# Interface edits to a minibinder against a MarR family regulator

The target was a MarR family transcriptional regulator from Actinomycetota.

Target sequence: MTRKSRNAGSSHGGARSAGIRVRRVYDPPEPDDGARVLVDRLWPRGLSKSDAALAEWCKDAAPSSELRRWYGHQEELYDAFAERYREELAQEAAQSALERLRELAADGPLTLLTATKDVERSHVRVLLDLLREDS

Starting binder: QQQEEEEEEDEALANSDDIQIDYKVDLLIEDYLVENGGNPASLTPEDYNTAESYRFWKRQKRILKRRRAELRRRRQQ

Computed backbone of the complex, before any changes:
């Protein structure tokens, strides 16, 4: 039997998002990552599919190219970027991706991955906050 | 007007850190892949890891870094 059956706490409503975190995709996978989902539009340079160990590559949850071009990782624009990205995520085109992410988070730990070096000023921080708001 | 835009772009590049340069290069590679018949939504890991894509990425990054260094040297005068 290959399944570990130790006390997997499901004593709460199961809809909690306590197990969502963000990491860089270039950091080594860890056992506690759970479902590893890349939420970048571009595939990370030099990374093989096998080394990434992804459950999914969720491109439709990533910000648009237009928004990324405008933002340019300019620190002073981060708050405006976050607001515009939330607006994009509210559009029908992103809703299937968001629903999928919520399903994964309900089933166990979810790790959102990005190639971006500055994770705290990236889109994955915005996405994490949105998923934790449950709506 | 064109001269003012070039001066603003040069100043922005001279002030850019490596993360901002990487951000610019990512947009350039995306444009490159679309121009060569790719749909960015359908690109696979293999599309990004071709020797051609890697050479394009390296070239663009080198160009931007060299230009940034040149612009910064001009400021030192």
């Amino acid at each position: 039997m290959t399944r570990k059956s130790r006390n997997a706490g499901s004593s709460h409503g199961g809809a909690r998002s306590a197990g969502i975190r963000v990491r860089r995709v270039y950091d080594p996978p860890e056992p506690d990552d759970g479902a590893r989902v890349l939420v970048d539009r571009l595939w990370p340079r030099g990374l093989s599919k096998s080394d990434a160990a992804l459950a999914e590559w969720c491109k439709d949850a990533a910000p648009s190219s237009e928004l990324r071009r405008w933002y340019g990782h300019q620190e002073e624009l981060y708050d405006a970027f976050a607001e515009r990205y939330r607006e994009e995520l509210a559009q029908e085109a992103a809703q299937s991706a968001l629903e999928r992410l919520r399903e994964l988070a309900a089933d166990g730990p979810l790790t959102l991955l990005t190639a971006t070096k500055d994770v705290e000023r990236s889109h994955v921080r915005v996405l994490l906050d949105l998923l934790r708001e449950d709506s | 007007q064109q001269q003012e835009e070039e001066e603003e772009e040069d100043e922005a590049l001279a002030n850019s850190d490596d993360i901002q340069i990487d951000y610019k290069v990512d947009l350039l590679i995306e444009d490159y892949l679309v121009e060569n018949g790719g749909n960015p939504a359908s690109l696979t890991p293999e599309d990004y890891n071709t020797a051609e894509s890697y050479r394009f990425w390296k070239r663009q990054k080198r160009i931007l870094k060299r230009r940034r260094a040149e612009l910064r040297r001009r400021r030192q005068q």

All structures and outcomes described here were computed predictions, and none was tested in the laboratory.

## Round 1: Q20→K and D22→N

In binder helix 2, Q20 lay against target H73 and hydrogen-bonded to its backbone, while D22 grazed target K117. The pair of edits ranked worse than the starting design, which remained the running best. K20 stayed against H73 without the hydrogen bond, and N22 made no lasting contact. Losing either the bond or the acid near K117 may have mattered.

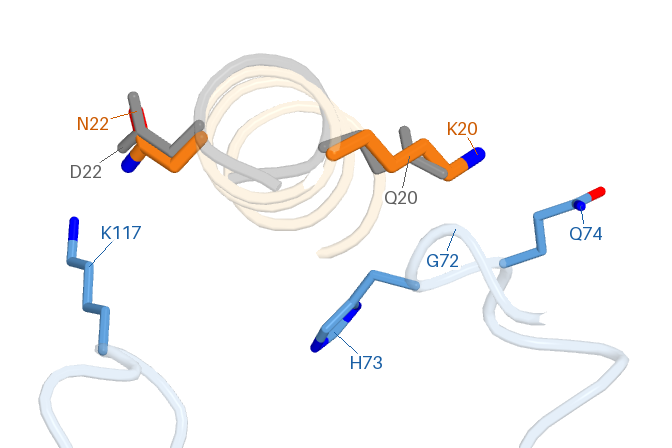
Q20→K and D22→N near target H73 and K117, with old side chains gray, new ones orange and target residues blue. In every panel, a dashed line is a polar contact in that particular model; the text goes by what most predictions agree on, which may be fewer bonds.

## Round 2: N49→L and Y54→E

Binder N49, in helix 3, only brushed target W43, R45, G46 and L47, and Y54, in helix 4, just reached R45. These edits were predicted to be beneficial and were carried forward.

L49 settled against W43, G46 and L47, plausibly because leucine covered this nonpolar patch better than an amide. E54 had no steady partner, but target R45 gained a salt bridge and backbone hydrogen bond with binder D22, plus contact with binder V25. Either edit could have contributed.

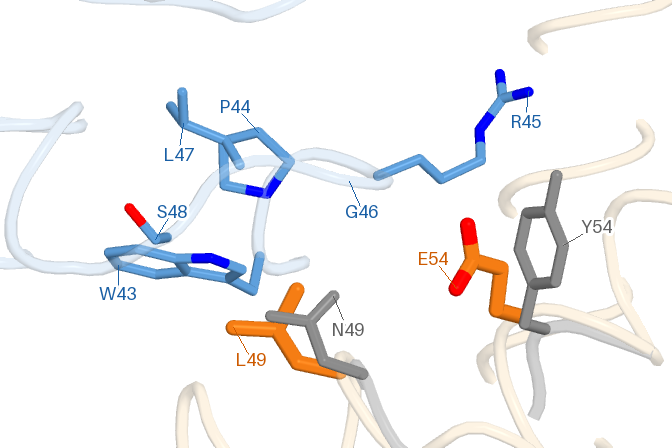
N49→L and Y54→E beside the target loop from W43 to S48.

## Round 3: D22→A and E46→Y

Binder D22 now formed salt bridges with target R45 and K117, and E46, in helix 3, formed one with target K49. The variant ranked far worse than the running best and could not be placed reliably on the target. Removing both acids from opposite a basic surface was a likely cause.

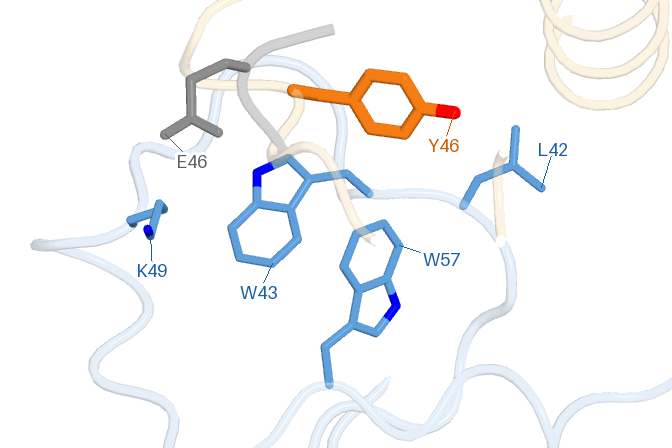
E46→Y overlaid on the earlier pose, near target W43, K49 and W57.

## Round 4: I19→H and W57→Y

Binder I19, in helix 2, rested on target H73, and binder W57, in helix 4, on target R45. The prediction was deleterious. Both replacements kept those partners and H19 also reached target K117, but binder D22 lost its bonds to R45 and K117. That indirect loss may have explained the decline.

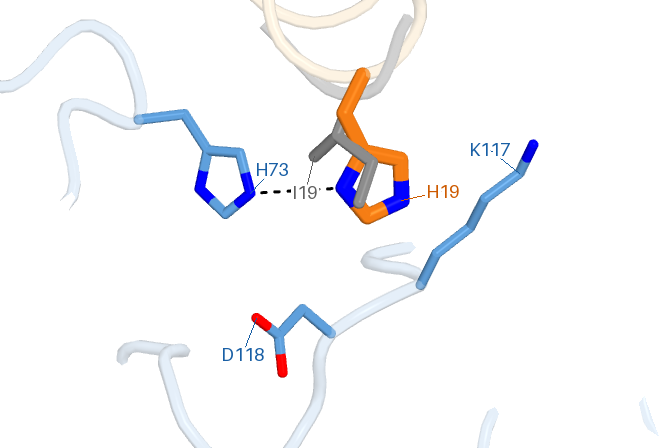
I19→H beside target H73, K117 and D118.

## Round 5: A41→M and L43→A

Both binder loop residues hydrogen-bonded to target K59 through their backbones. The edited design ranked better and became the running best. The backbone bonds survived, and M41 added packing against target R41, K59 and D60. Its long, flexible side chain probably reached surface that alanine could not, although A43 may also have helped.

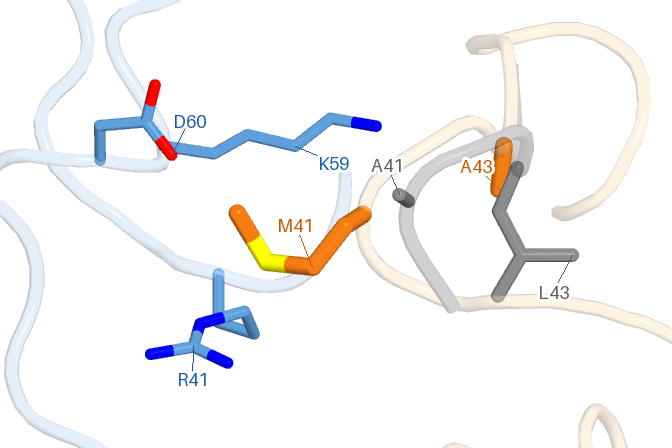
A41→M and L43→A near target R41, K59 and D60.

## Round 6: M41→L and E46→Q

Binder M41 lay across target R41, K59 and D60, while binder E46 paired with target K49. Changing them was predicted to be damaging. L41 retained only the backbone bond to K59, and uncharged Q46 had no stable contact, so lost packing and lost charge pairing were both plausible causes.

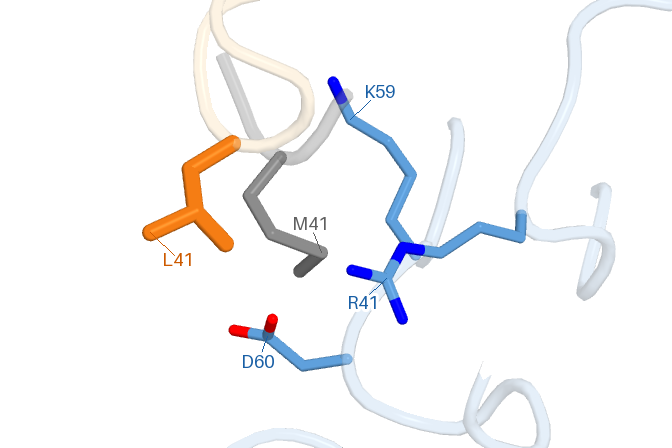
M41→L beside target R41, K59 and D60.

## Round 7: Y48→Q and W57→R

Binder Y48, in helix 3, sat against target L42, W43 and W57, while the binder's own W57 touched target R45. The edits were predicted to be neutral and were not kept.

Q48 still touched target L42 and W57 and hydrogen-bonded to the backbone of target R41 and W43. R57 lay against R45 despite their like charges, and R45 switched its salt bridge from binder D26 to E54. New polar bonds may have offset the lost aromatic surface.

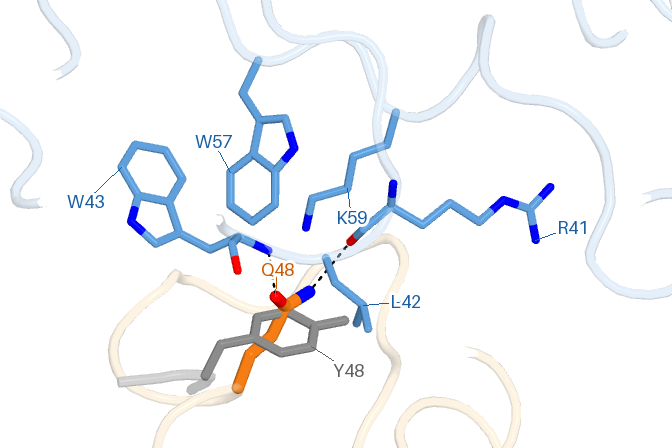
Y48→Q among target R41, L42, W43 and W57.

## Round 8: L27→P and E46→R

Binder L27, in helix 2, leaned on target R68 and R69, and binder E46 still paired with target K49. This design ranked far worse, with no dependable binding arrangement. Proline probably disturbed the helix, and arginine would have set a positive charge opposite K49.

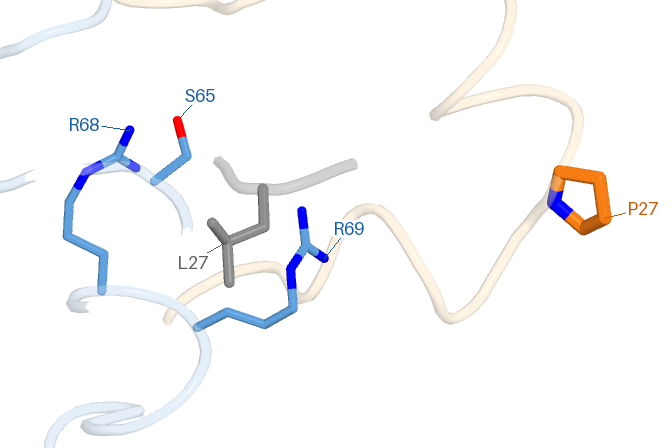
L27→P overlaid on the earlier pose, near target S65, R68 and R69.

## Round 9: D26→G and W57→Q

In helix 2, binder D26 touched target L42 and formed a salt bridge with target R45, which also supported binder W57. The combination was predicted to be severely damaging, and its position on the target was uncertain. Both edits replaced partners of R45, and glycine may also have loosened the helix.

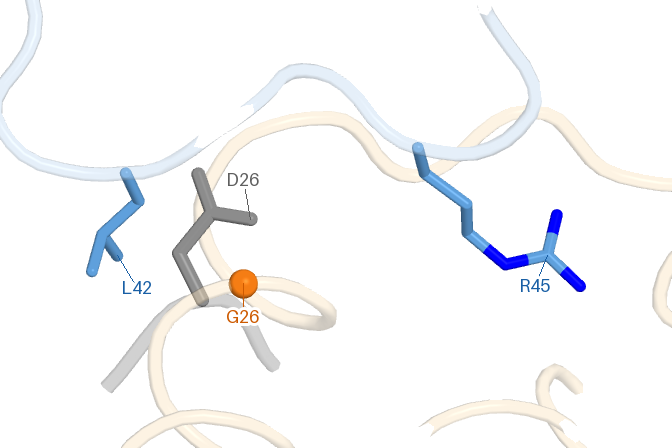
D26→G beside target L42 and R45.

## Round 10: I19→N and Y23→R

Binder I19 contacted target H73 and K117, while Y23, a turn along helix 2, spanned target R68, Y71, G72 and H73. The result ranked far worse than the running best. No convincing complex emerged, perhaps because nonpolar packing surface was removed and R23 brought a like charge toward R68.

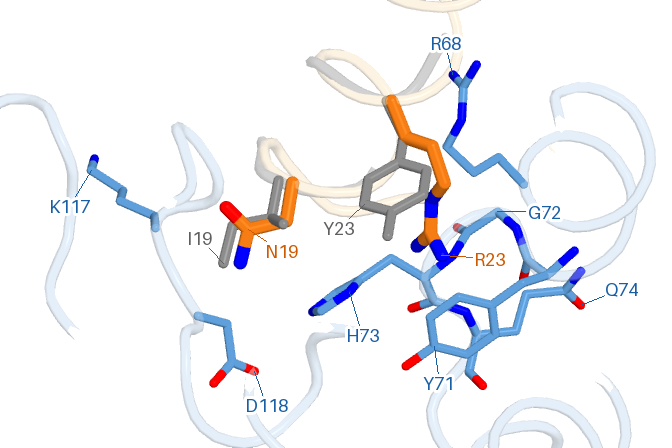
I19→N and Y23→R overlaid on the earlier pose, near target R68, Y71, H73 and K117.

## Round 11: Y48→H and L49→Q

Binder Y48 covered target L42, W43 and W57, and its neighbor L49 met target W43 and G46. Together the edits were predicted to be deleterious. H48 kept those partners and hydrogen-bonded to the W43 backbone, while Q49 touched W43 and bonded to the backbone of target L47. The added bonds apparently did not repay the reduced hydrophobic cover.

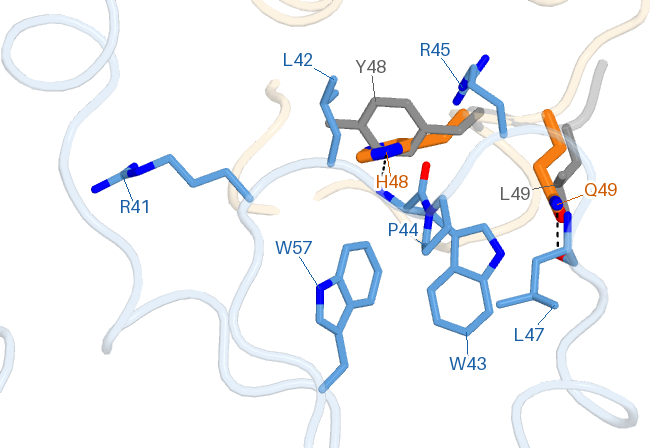
Y48→H and L49→Q near target L42, W43, L47 and W57.

## Round 12: L27→Y and Y48→M

Binder L27 lay along target R68 and R69, and Y48 occupied the target's L42, W43 and W57 patch. The variant ranked far worse. Y27 kept only R69, M48 missed target W57, and R68 traded its salt bridge with binder E30 for one with D26. Binder K61 also approached the like-charged target K117. The bulkier tyrosine may have upset the arrangement around R68, though its effect was not isolated.

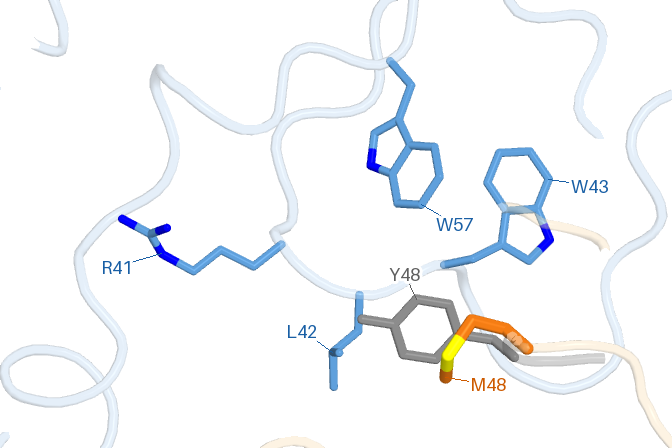
Y48→M among target R41, L42, W43 and W57.

## Round 13: V25→W and W57→D

Binder V25, in helix 2, and binder W57 both pressed against target R45. These edits were predicted to be strongly deleterious. W25 kept that contact, but D57 found no steady partner despite its complementary charge. Binder Q20 and L27 also lost packing on target H73 and R68, respectively, suggesting that helix 2 had shifted.

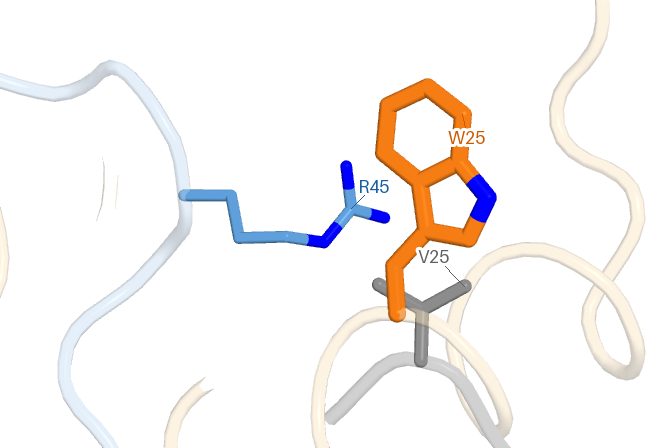
V25→W beside target R45.

## Round 14: D26→M and S42→Y

Binder D26 met target L42 and R45, whereas S42, in the binder loop, only skimmed target K59. The design ranked far worse and had no well-defined placement. As in round 9, losing the aspartate was a plausible cause, though a bulky tyrosine could also have distorted the loop.

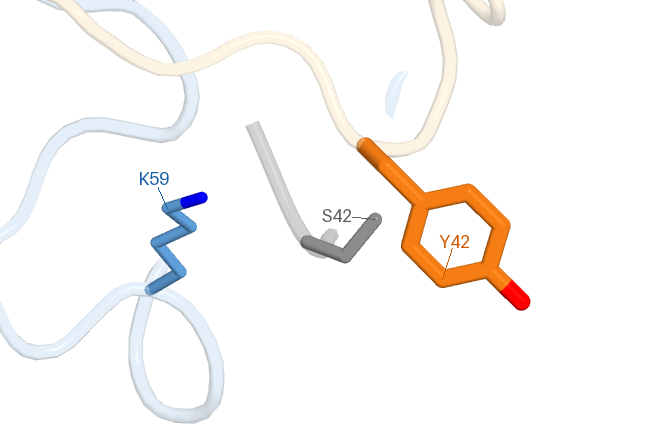
S42→Y overlaid on the earlier pose, beside target K59.

## Round 15: I29→W and G38→L

Binder I29, in helix 2, touched target L42 and R45, while G38, in the binder loop, had no regular target contact. The pair was predicted to be advantageous and entered the running best.

W29 kept the same partners, perhaps covering them more fully, and L38 still made no steady contact. R45 exchanged binder D26 for E54 as its salt-bridge partner, while binder Y23 and M41 lost contact with target Y71 and R41, respectively. These contacts did not clearly explain the gain.

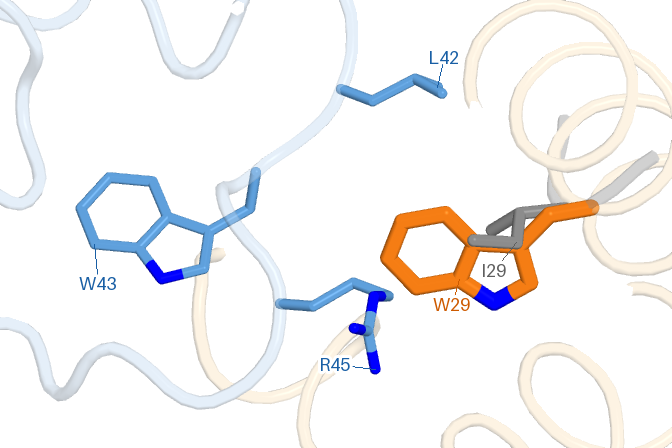
I29→W near target L42, W43 and R45.

## Round 16: Y48→H and W57→Y

Binder Y48 still rested on target L42, W43 and W57, and binder W57 on target R45. Replacing both ranked far worse. The new rings kept those partners, with H48 bonding to the W43 backbone, but binder D26 left target L42 and binder L49 left target G46. Shrinking both rings may have loosened the surrounding fit.

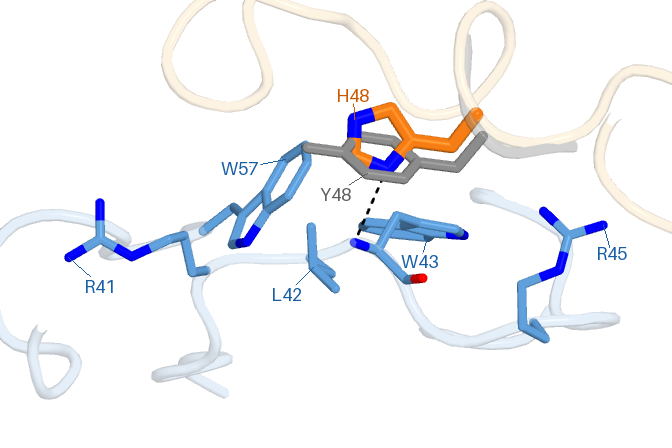
Y48→H among target L42, W43, R45 and W57.

## Round 17: Y48→H and T50→S

Binder Y48 held the same hydrophobic patch, and T50, in the following loop, had no consistent target contact. The prediction was severely damaging. H48 came away from the target, binder W29 lost target L42 and R45, and binder E54 lost its salt bridge, while S50 only grazed target G46 and L47. The binder appeared to have repositioned, possibly through an altered loop shape.

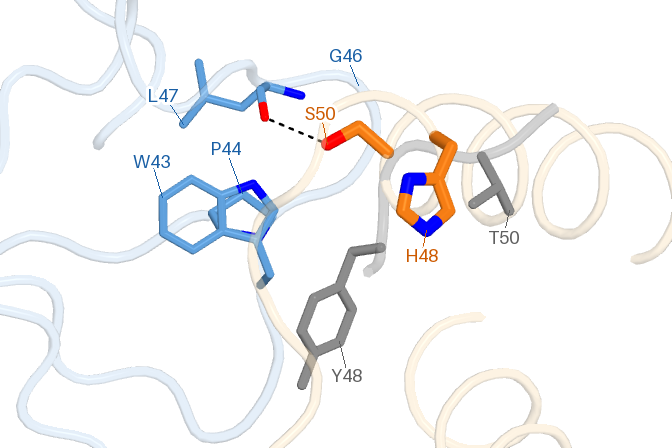
Y48→H and T50→S near target W43, G46 and L47, with the old binder overlaid on the new pose.

## Round 18: W29→V and Y48→H

Binder W29 lay on target L42 and R45, and Y48 on target L42, W43 and W57. The edits were predicted to be tolerated, ranking about level with the running best, which stayed unchanged.

V29 kept only L42. H48 retained the tyrosine's partners, bonded to the W43 backbone and used its own backbone to bond to R45, which binder L49 also reached. These gains may have compensated for the smaller side chains, and histidine's outcome seemed to depend on the accompanying edit.

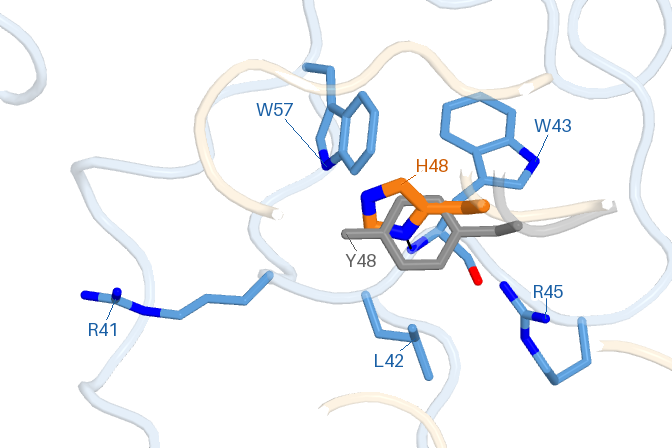
Y48→H beside target R41, L42, W43, R45 and W57.

## The final design

The best design came from round 15 and ranked far better than the start. It carried I29→W, G38→L, A41→M, L43→A, N49→L and Y54→E, and its interface was predicted with confidence.

Final binder: QQQEEEEEEDEALANSDDIQIDYKVDLLWEDYLVENGLNPMSATPEDYLTAESERFWKRQKRILKRRRAELRRRRQQ

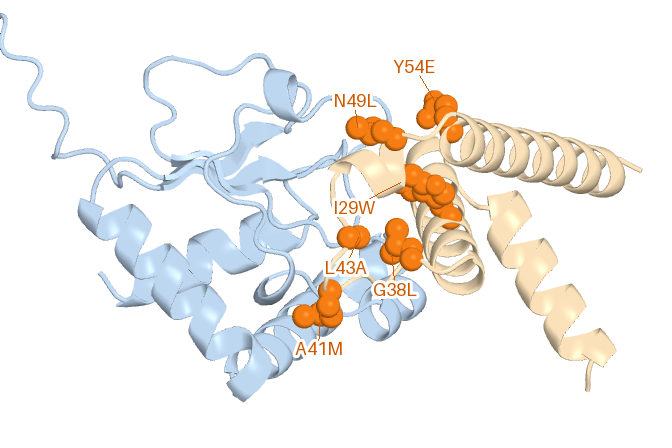
The whole final complex, with the target pale blue, the binder pale orange and side chains differing from the start as orange spheres.

## What the predictions favored

The predictions favored hydrophobic cover over target L42, W43 and W57, supplied by binder W29, P45, Y48 and L49. Glutamine or histidine at binder position 48 was tolerated only in particular pairings. Binder I19, Y23 and L27 provided nonpolar packing along target R68 to H73, with Q20 bonding to the H73 backbone. The binder loop held target K59 through backbone bonds. Methionine at 41 belonged to a favorable pair, although its packing did not persist in the final model.

The target's basic residues favored acidic binder partners: D22 for K117, E30 for R41 and R68, D31 for R69 and E54 for R45. Every variant replacing binder D22, D26 or E46 ranked worse. At binder position 57, tryptophan lay against R45, and only arginine appeared in a tolerated replacement.

Because all edits came in pairs, single-residue preferences remained inferences. Overall, the predictions favored keeping these acids and packing side chains, and avoiding proline or glycine in helix 2, extra bulk at binder positions 25 and 27, and smaller residues at 57.